Client: The target is 4a-hydroxytetrahydrobiopterin dehydratase from an unclassified Hydrogenobaculum, and the binder is a nanobody. Residues are counted straight along each chain, not by an antibody scheme.

Target sequence: MEKLENGWIKNGKSITKTYFLENWDNITEFLIFITNLIKELDHHPDILFHTASKSITIFLTTHSSSGISEKDFEFAKRLDDWMMEHTQ

Starting binder sequence: QVQLVESGGGLVQPGRSLRLSCAASGYISKYSRMAWYRQAPGKQRELVASIVTETFKKYADSVKGRFTISRDNGKNTVYLQMNSLKPEDTAVYYCNVGYKGYWGQGTQVTVSS

A model of the two together, with the target as the first chain:
């Protein structure tokens, strides 16, 4: 596995990151953002929501490119930008 | 770098209305949470209203039914329509994007005879 910038980890043909949220309102707002982003970009990451730890893990890959593509990096950047605005 | 500029504040009599606007310059995430907070002298800043989408809004109990938050994503602008104003609404009103993200400088609202 390979560590990338901003906490993303490359694992073969995918990149992944886990976000930890402070409270349920933040979780709700992040999920709303994610679903709207999926619709906007027409790109569908796998998502693991671990409710006990208030964390969301995002797995990004592009099957038509047989690996990681610009779509994955665009999605990742939008997630990171949102998190910067909504935590701190 | 994002700057938030509030406008629409002023001195009004009780029972009147004001409409606050907050325009963002620069980049903010699409679908960001936008909100209005207020702070009266000697009080802590408190949430007045927040919006993520037109179907996901929150209001403080003290303003529910009187104030309406809305946004125009095409203009990166959030609004607060304040009806039936009371002296207790007197405060500096701040625009916010994200909880701890970006804050405006504030606009004064004074409700007094």
């Amino acid at each position: 596995m390979e560590k990338l910038e901003n906490g993303w980890i490359k694992n073969g043909k995918s990149i992944t990151k886990t976000y930890f949220l402070e409270n349920w309102d933040n979780i709700t707002e992040f999920l709303i953002f994610i679903t709207n982003l999926i619709k906007e970009l027409d790109h569908h990451p796998d998502i693991l929501f671990h409710t006990a730890s208030k964390s969301i893990t995002i797995f990004l890959t592009t099957h038509s490119s047989s690996g990681i593509s610009e779509k994955d990096f665009e999605f990742a950047k939008r997630l990171d930008d949102w998190m910067m605005e909504h935590t701190q | 770098q994002v700057q938030l500029v509030e406008s629409g504040g002023g001195l009004v009599q009780p029972g009147r209305s004001l409409r606050l606007s907050c325009a963002a310059s620069g980049y903010i995430s699409k679908y960001s949470r936008m909100a209005w907070y207020r702070q009266a002298p000697g009080k802590q800043r408190e949430l007045v209203a927040s919006i993520v989408t037109e179907t996901f809004k929150k209001y403080a109990d003290s303003v529910k039914g009187r104030f309406t938050i809305s946004r125009d994503n095409g203009k990166n602008t959030v609004y607060l329509q304040m009806n039936s104003l009371k002296p207790e609404d007197t405060a500096v009103y701040y625009c916010n994007v994200g909880y701890k993200g970006y804050w405006g400088q504030g606009t004064q609202v004074t409700v007094s005879s």

Client: Structures and outcomes alike are computed by a prediction model, and no experiment has confirmed any of them. The starting binder is the first reference. What does Y31->F, in the binder's CDR1, do to its affinity for the target?

Consultant: Lowers it, by a large margin in the prediction, so the reference stays as it is. Binder Y31 packs on target F33 and N36, and its hydroxyl hydrogen-bonds to target E40. With F31 the model can't settle on a reliable placement. Phenylalanine keeps the ring but drops the hydroxyl and adds nothing in exchange, which is probably the cost.

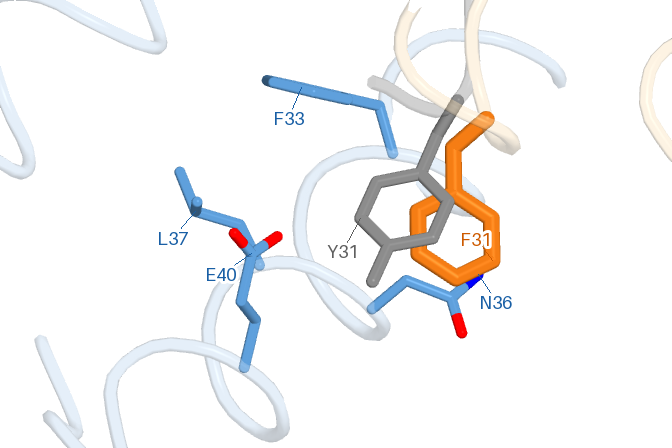
Close-up of Y31->F, with the old side chain in gray, the new one in orange and target residues F33, N36, L37 and E40 in blue. The close-ups each come from a single predicted structure, whose polar contacts are dashed; the text counts only contacts that most of the models share.

Client: Imagine a version of this binder that differs from the reference only by Y31->W in CDR1 and K100->R in CDR3. How would its affinity for the target compare?

Consultant: Higher predicted affinity than the reference, so both mutations are carried forward. W31 gives up the tyrosine's hydrogen bond but now packs on target F33, N36, L37 and E40. R100 does what K100 did: its side chain bonds to the backbone of target Q88 and packs against that residue. Nearby, binder K30 gains a salt bridge with target E40. The larger aromatic surface of W31 may help, but the two mutations came together, so neither can be given the credit.

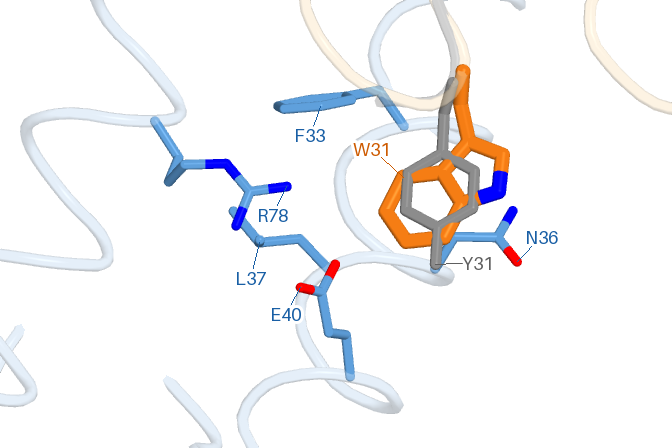
Close-up of Y31->W, with target residues F33, N36, L37, E40 and R78.

Client: Does G98->S, in CDR3, make the binder–target association less stable?

Consultant: Yes, much less stable in the prediction, and G98 stays. This glycine only grazes target E85 and H86, and with S98 the modelled complex loses its dependable arrangement. So few contacts can't explain so large a drop. Perhaps the loop needs glycine's freedom of shape, or has no room for even a small side chain.

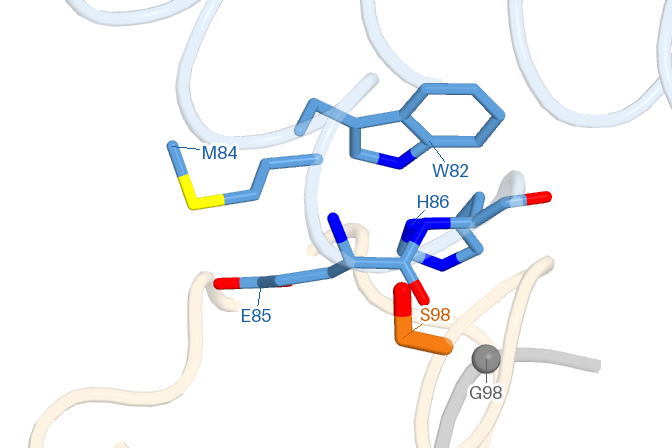
Close-up of G98->S, the variant laid onto the earlier design's pose, with target residues W82, M84, E85 and H86.

Client: How would binding to the target shift if the binder took on R100->W, at the position just changed from lysine?

Consultant: It would likely weaken, and severely, so R100 remains in the reference. The arginine side chain hydrogen-bonds to the backbone of target Q88 and packs on it. With W100 no trustworthy pose emerges. Tryptophan is large but uncharged, and bulk is probably no substitute for the positive charge that lysine and arginine share.

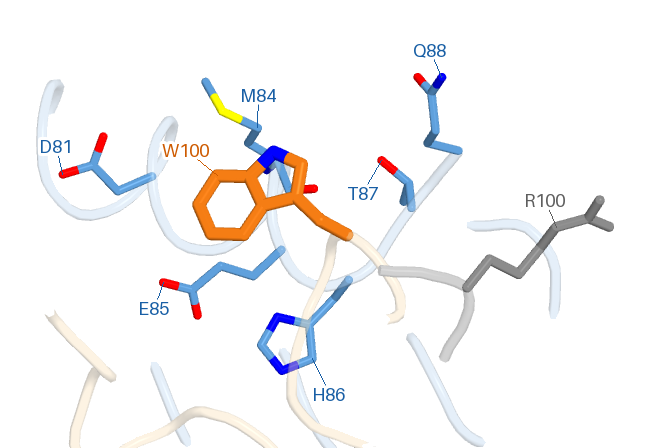
Close-up of R100->W, the variant laid onto the earlier design's pose, with target residues D81, M84, E85, H86, T87 and Q88.

Client: Is the binding of the binder to the target lower or higher after S29->N, in CDR1?

Consultant: Lower, the model expects, so S29 is kept. Serine's hydroxyl bonds to target E85, its backbone makes a second bond to E85, and it packs on target W82. N29 keeps only the backbone bond. Its side chain turns to target R78, bonding to both the side chain and the backbone there, and it packs on R78 and F33. Binder Y27 also gains a bond to R78, but binder K30 loses its salt bridge with target E40. The longer side chain probably disturbs its surroundings by more than its new bonds repay.

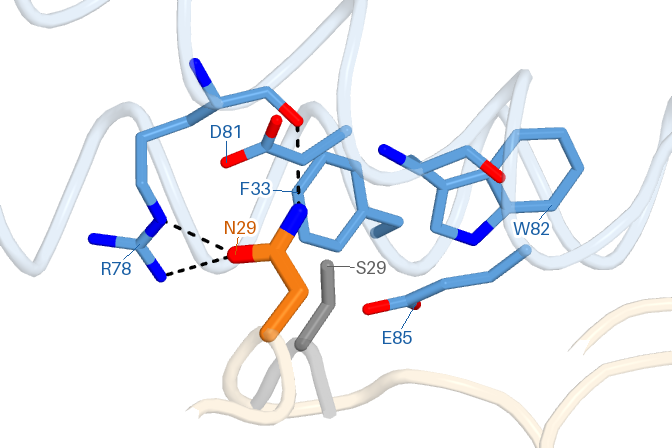
Close-up of S29->N, with target residues F33, R78, D81, W82 and E85.

Client: Hey, K30->I, next door in CDR1: good idea or bad idea for binding?

Consultant: Bad idea; predicted binding drops sharply, and K30 stays. In the reference, this lysine forms a salt bridge with target E40. With I30 the prediction no longer commits to one way of docking. Isoleucine has no charge to offer the acidic E40, which is the likely reason.

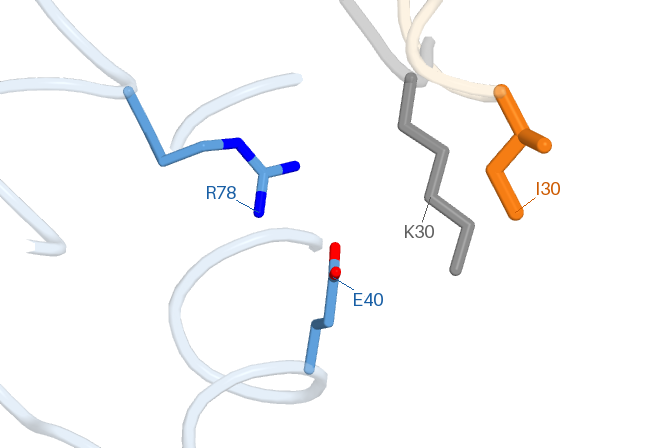
Close-up of K30->I, with target residues E40 and R78.

Client: What does W31->A do to the binder's affinity for the target?

Consultant: Lowers it, again by a wide margin in the model, so W31 remains. The tryptophan covers target F33, N36, L37 and E40. Once it is cut back to alanine, the binder has no well-defined position. Most of the side chain's surface is gone, and that lost packing is the plausible cause.

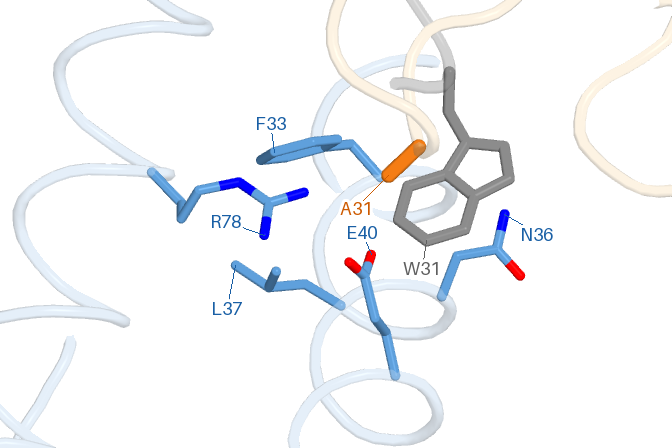
Close-up of W31->A, with target residues F33, N36, L37, E40 and R78.

Client: Imagine a version that differs from the reference only by V97->Y, at the start of the CDR3 contact region. How would its affinity compare?

Consultant: Lower predicted affinity than the reference, which keeps V97. Valine only brushes target E85, whereas Y97 packs on E85 and hydrogen-bonds to it. Yet CDR1 pays for this: binder Y27 no longer packs on target D81, and binder S29 loses both its packing on W82 and its backbone bond to E85. The bulky tyrosine probably crowds out contacts that were worth more.

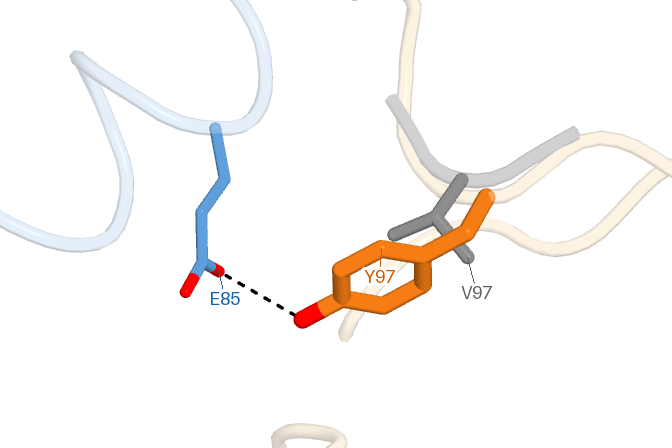
Close-up of V97->Y, with target residue E85.

Client: Does G101->A, further along CDR3, make the binder–target association less stable?

Consultant: No, the association is predicted to become more stable, and A101 joins the reference. G101 lies close to target E85 with hardly any contact, while A101 packs on it. The added methyl group is small, and it probably fills a little space without pushing anything aside.

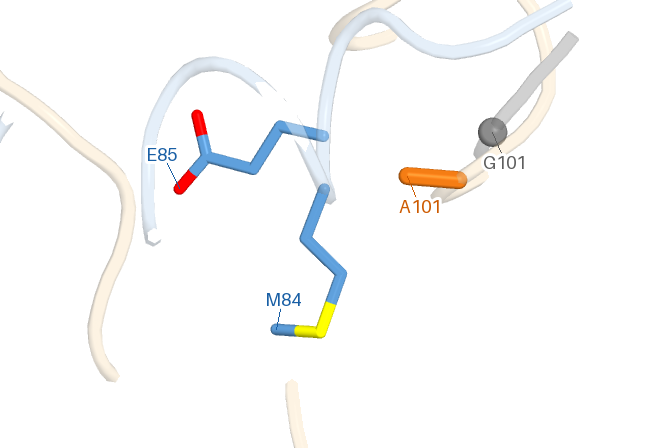
Close-up of G101->A, with target residues M84 and E85.

Client: How would binding to the target shift if the binder took on R33->Q in CDR1 together with G98->L in CDR3?

Consultant: It would likely weaken, by a large amount, and neither mutation is kept. R33 forms a salt bridge with target E29, and its backbone bonds to target H86; G98 just skims E85 and H86. With both replaced, the modelled interface falls apart. Glutamine can't form that salt bridge, and G98 has already tolerated serine badly, but this trial can't divide the blame.

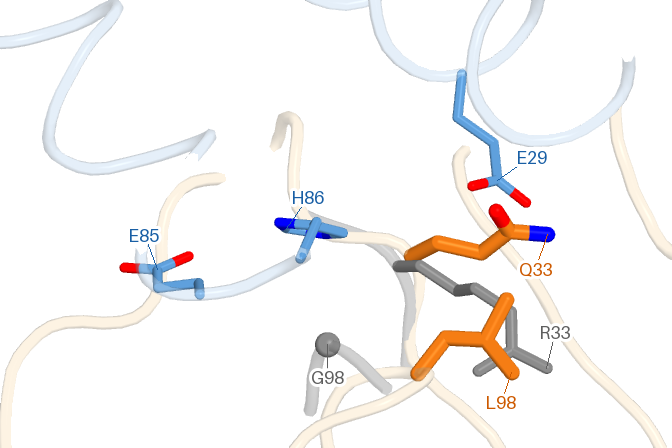
Close-up of R33->Q and G98->L, the variant laid onto the earlier design's pose, with target residues E29, E85 and H86.

Client: Is the binding of the binder to the target lower or higher after S29->T?

Consultant: Lower, by the model's estimate, so S29 stays. The contacts don't show why. T29 keeps the packing on target W82 and both bonds to target E85, one from its hydroxyl and one from its backbone. Binder S32 even gains a bond to E85, and binder Y102 packs there. All that can be said is that threonine's extra methyl group may fit less comfortably.

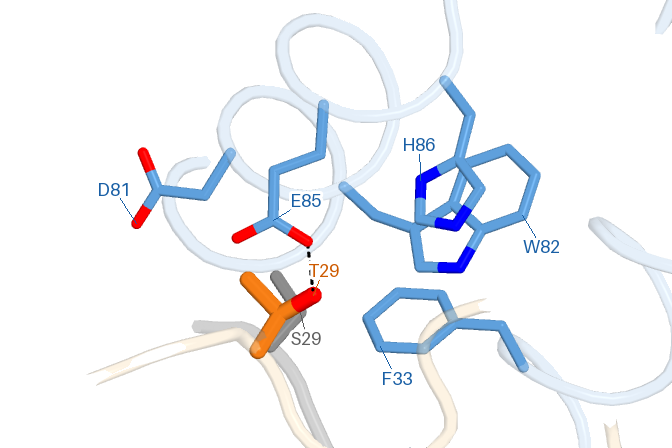
Close-up of S29->T, with target residues F33, D81, W82, E85 and H86.

Client: Hey, S29->G plus R33->D, both in CDR1: good idea or bad idea for binding?

Consultant: Bad idea; predicted binding falls steeply, and the reference keeps S29 and R33. The first mutation removes the hydroxyl that bonds to target E85. The second puts a negative charge where R33 had paired with the negative E29 of the target. The model finds no convincing complex. Repulsion between like charges probably contributes, though the two effects can't be separated here.

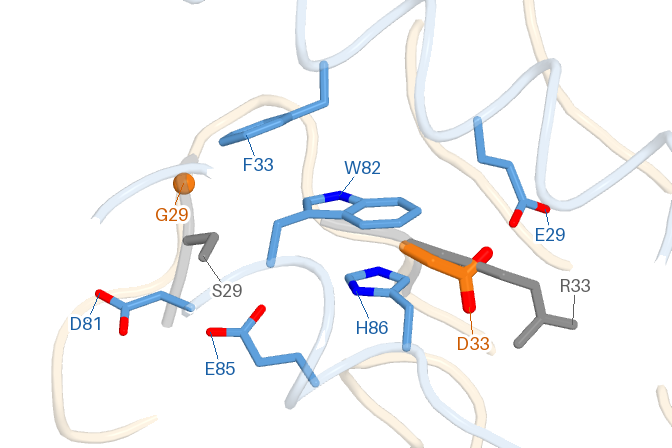
Close-up of S29->G and R33->D, the variant laid onto the earlier design's pose, with target residues E29, F33, D81, W82, E85 and H86.

Client: What does R100->Q, in CDR3, do to the binder's affinity for the target?

Consultant: Lowers it, and the predicted loss is large, so R100 stays. In the current reference its listed contact is packing on target Q88. With Q100 the binder's placement becomes uncertain. Glutamine is polar but shorter and uncharged, so, as with tryptophan, the missing positive charge is a reasonable suspect.

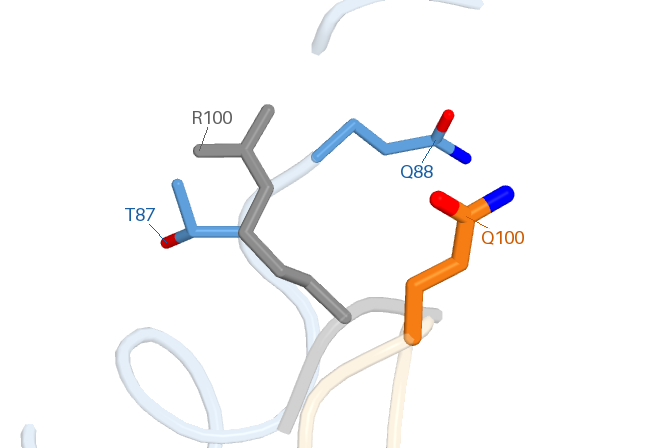
Close-up of R100->Q, the variant laid onto the earlier design's pose, with target residues T87 and Q88.

Client: Imagine a version that differs from the reference only by Y99->F, also in CDR3. How would its affinity compare?

Consultant: Far lower predicted affinity than the reference, which retains Y99. The tyrosine packs on target E29 and hydrogen-bonds to it through its hydroxyl. F99 keeps the ring without the hydroxyl, and the model loses confidence in how the partners meet. The lost bond to E29 is the likeliest explanation.

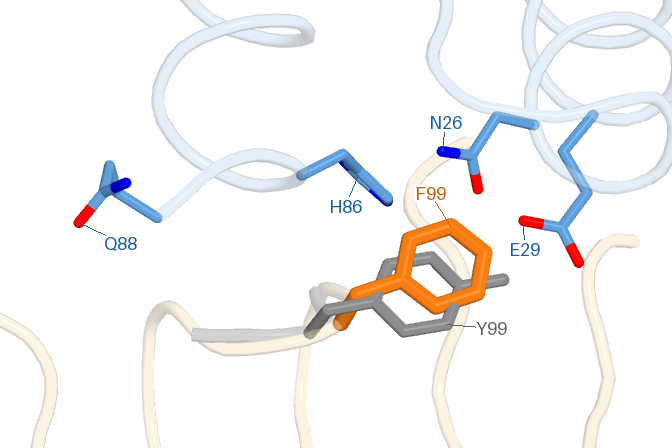
Close-up of Y99->F, with target residues N26, E29, H86 and Q88.

Client: Does S32->A, in CDR1, make the binder–target association less stable?

Consultant: No, the prediction has it becoming more stable, and A32 enters the reference. The contacts explain little: serine and alanine alike only skirt target W82, E85 and H86. In the reference, S32 has no hydrogen bond to the target, so losing a hydroxyl without a partner there may be a small relief.

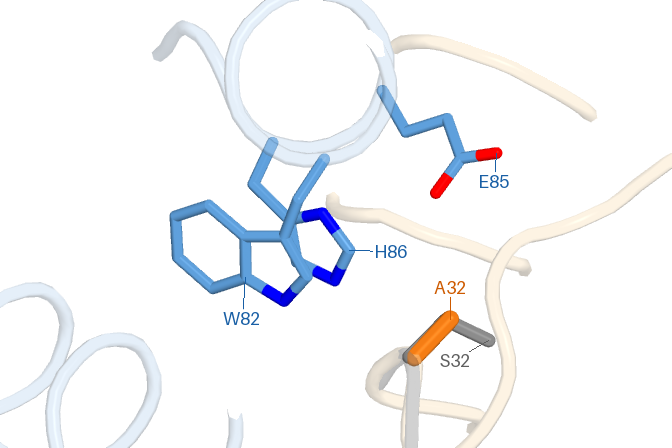
Close-up of S32->A, with target residues W82, E85 and H86.

Client: How would binding to the target shift if the binder took on W31->L and R33->N together?

Consultant: It would likely weaken, and badly, so W31 and R33 both stay. W31 packs on target F33, N36, L37 and E40, while R33 holds its salt bridge with target E29 and its backbone bond to H86. After the double mutation no stable picture of the complex remains. Leucine offers less surface and no aromatic ring, and asparagine has no charge. Either loss could matter, and this trial doesn't say which matters more.

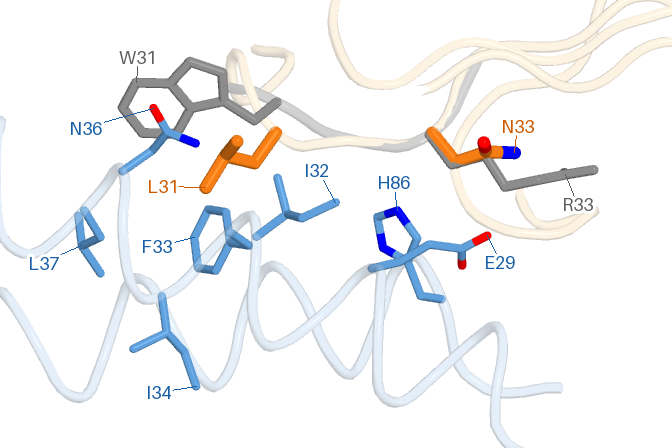
Close-up of W31->L and R33->N, the variant laid onto the earlier design's pose, with target residues E29, I32, F33, I34, N36, L37 and H86.

Client: Is the binding of the binder to the target lower or higher after S29->A?

Consultant: Much lower in the prediction, so S29 is retained. A29 keeps the backbone bond to target E85 and packs on W82, and binder Y102 now packs on E85. What disappears is the side-chain hydrogen bond to E85. Since the other contacts hold or grow, that missing hydroxyl is the natural suspect.

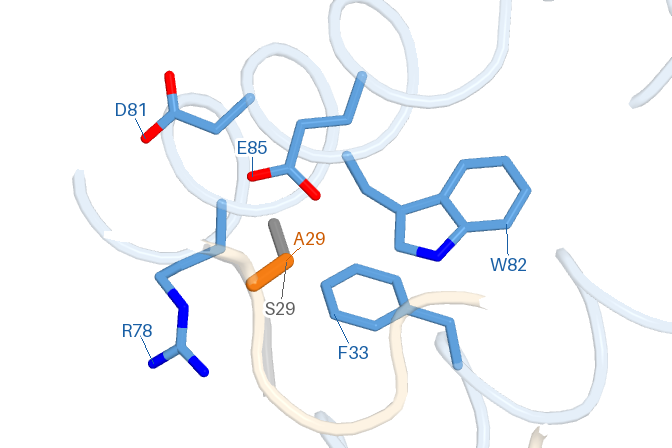
Close-up of S29->A, with target residues F33, R78, D81, W82 and E85.

Client: Hey, I28->H, at the edge of CDR1: good idea or bad idea for binding?

Consultant: Bad idea; predicted binding drops heavily, and I28 stays. I28 merely touches target E85, and H28 has no lasting contact with the target. Elsewhere, binder W31 stops packing on target L37, while binder Y99 picks up H86 and Y102 picks up E85. These shifts don't fully account for the size of the drop. Swapping a greasy side chain for a polar one may unsettle the loop itself.

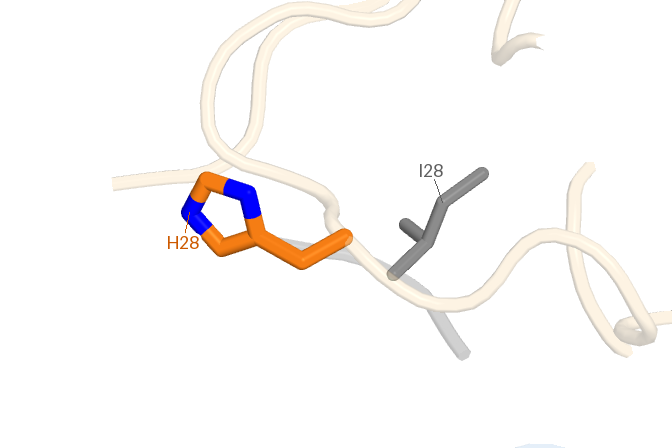
Close-up of I28->H, the old binder laid onto the new pose, with no target residue close enough to be drawn.

Client: What does T53->I, in CDR2, do to the binder's affinity for the target?

Consultant: Raises it, according to the model, and I53 is carried forward. T53 only grazes target I32 and N36, whereas I53 packs on I32. A greasy side chain against another greasy one is a sensible match, and probably the source of the gain.

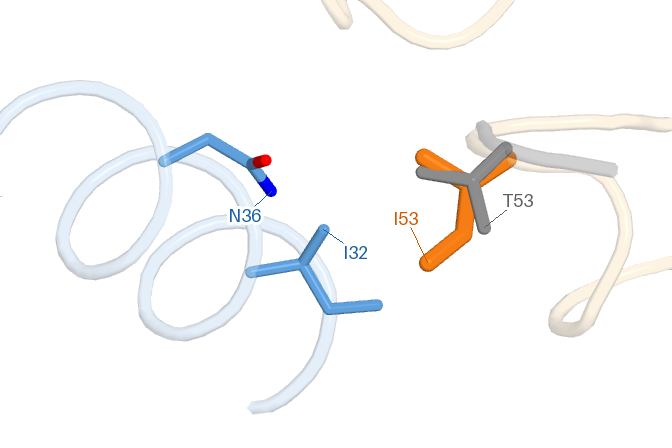
Close-up of T53->I, with target residues I32 and N36.

Client: Which design comes out best overall?

Consultant: The last reference, which carries Y31->W, K100->R, G101->A, S32->A and T53->I. It is predicted to bind far better than the starting binder, with a confidently modelled interface.

Final binder sequence: QVQLVESGGGLVQPGRSLRLSCAASGYISKWARMAWYRQAPGKQRELVASIVIETFKKYADSVKGRFTISRDNGKNTVYLQMNSLKPEDTAVYYCNVGYRAYWGQGTQVTVSS

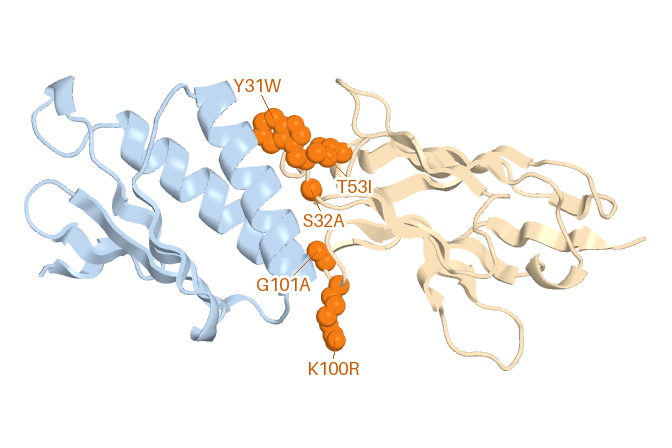
The whole final complex, with the target in pale blue, the binder in pale orange and the side chains that differ from the start as orange spheres.

Client: So what does this target want from a binder?

Consultant: The predictions favor positive charges facing its acidic residues. In the final model, binder K30 pairs with target E40, R33 with E29 and K58 with D25. Replacing K30 with isoleucine is costly; R33 was only ever changed alongside another residue, so its own weight is less certain, and K58 was never tested. Position 100, beside target Q88, favors lysine or arginine over tryptophan or glutamine.

They also favor a broad aromatic side chain at 31, over target F33, N36 and L37. Tryptophan looks best there, though it arrived together with K100->R; alanine and phenylalanine both fare much worse. CDR2 should present greasy side chains to target I32, as I53 does, alongside the untested V52 and F56.

Two hydroxyls appear to matter: Y99 near target E29, and S29 near target E85. At 29, asparagine, threonine and alanine all lose ground, so both the hydroxyl and the small size of serine seem to count. Near E85, the predictions favor keeping things compact: alanine at 101, valine rather than tyrosine at 97, and glycine at 98, where serine alone does badly. Alanine suits 32, and isoleucine is preferred to histidine at 28.

What to avoid, then, is removing charge from K30 or R100, trimming W31, stripping the hydroxyl from S29 or Y99, and adding bulk at 97 or 98.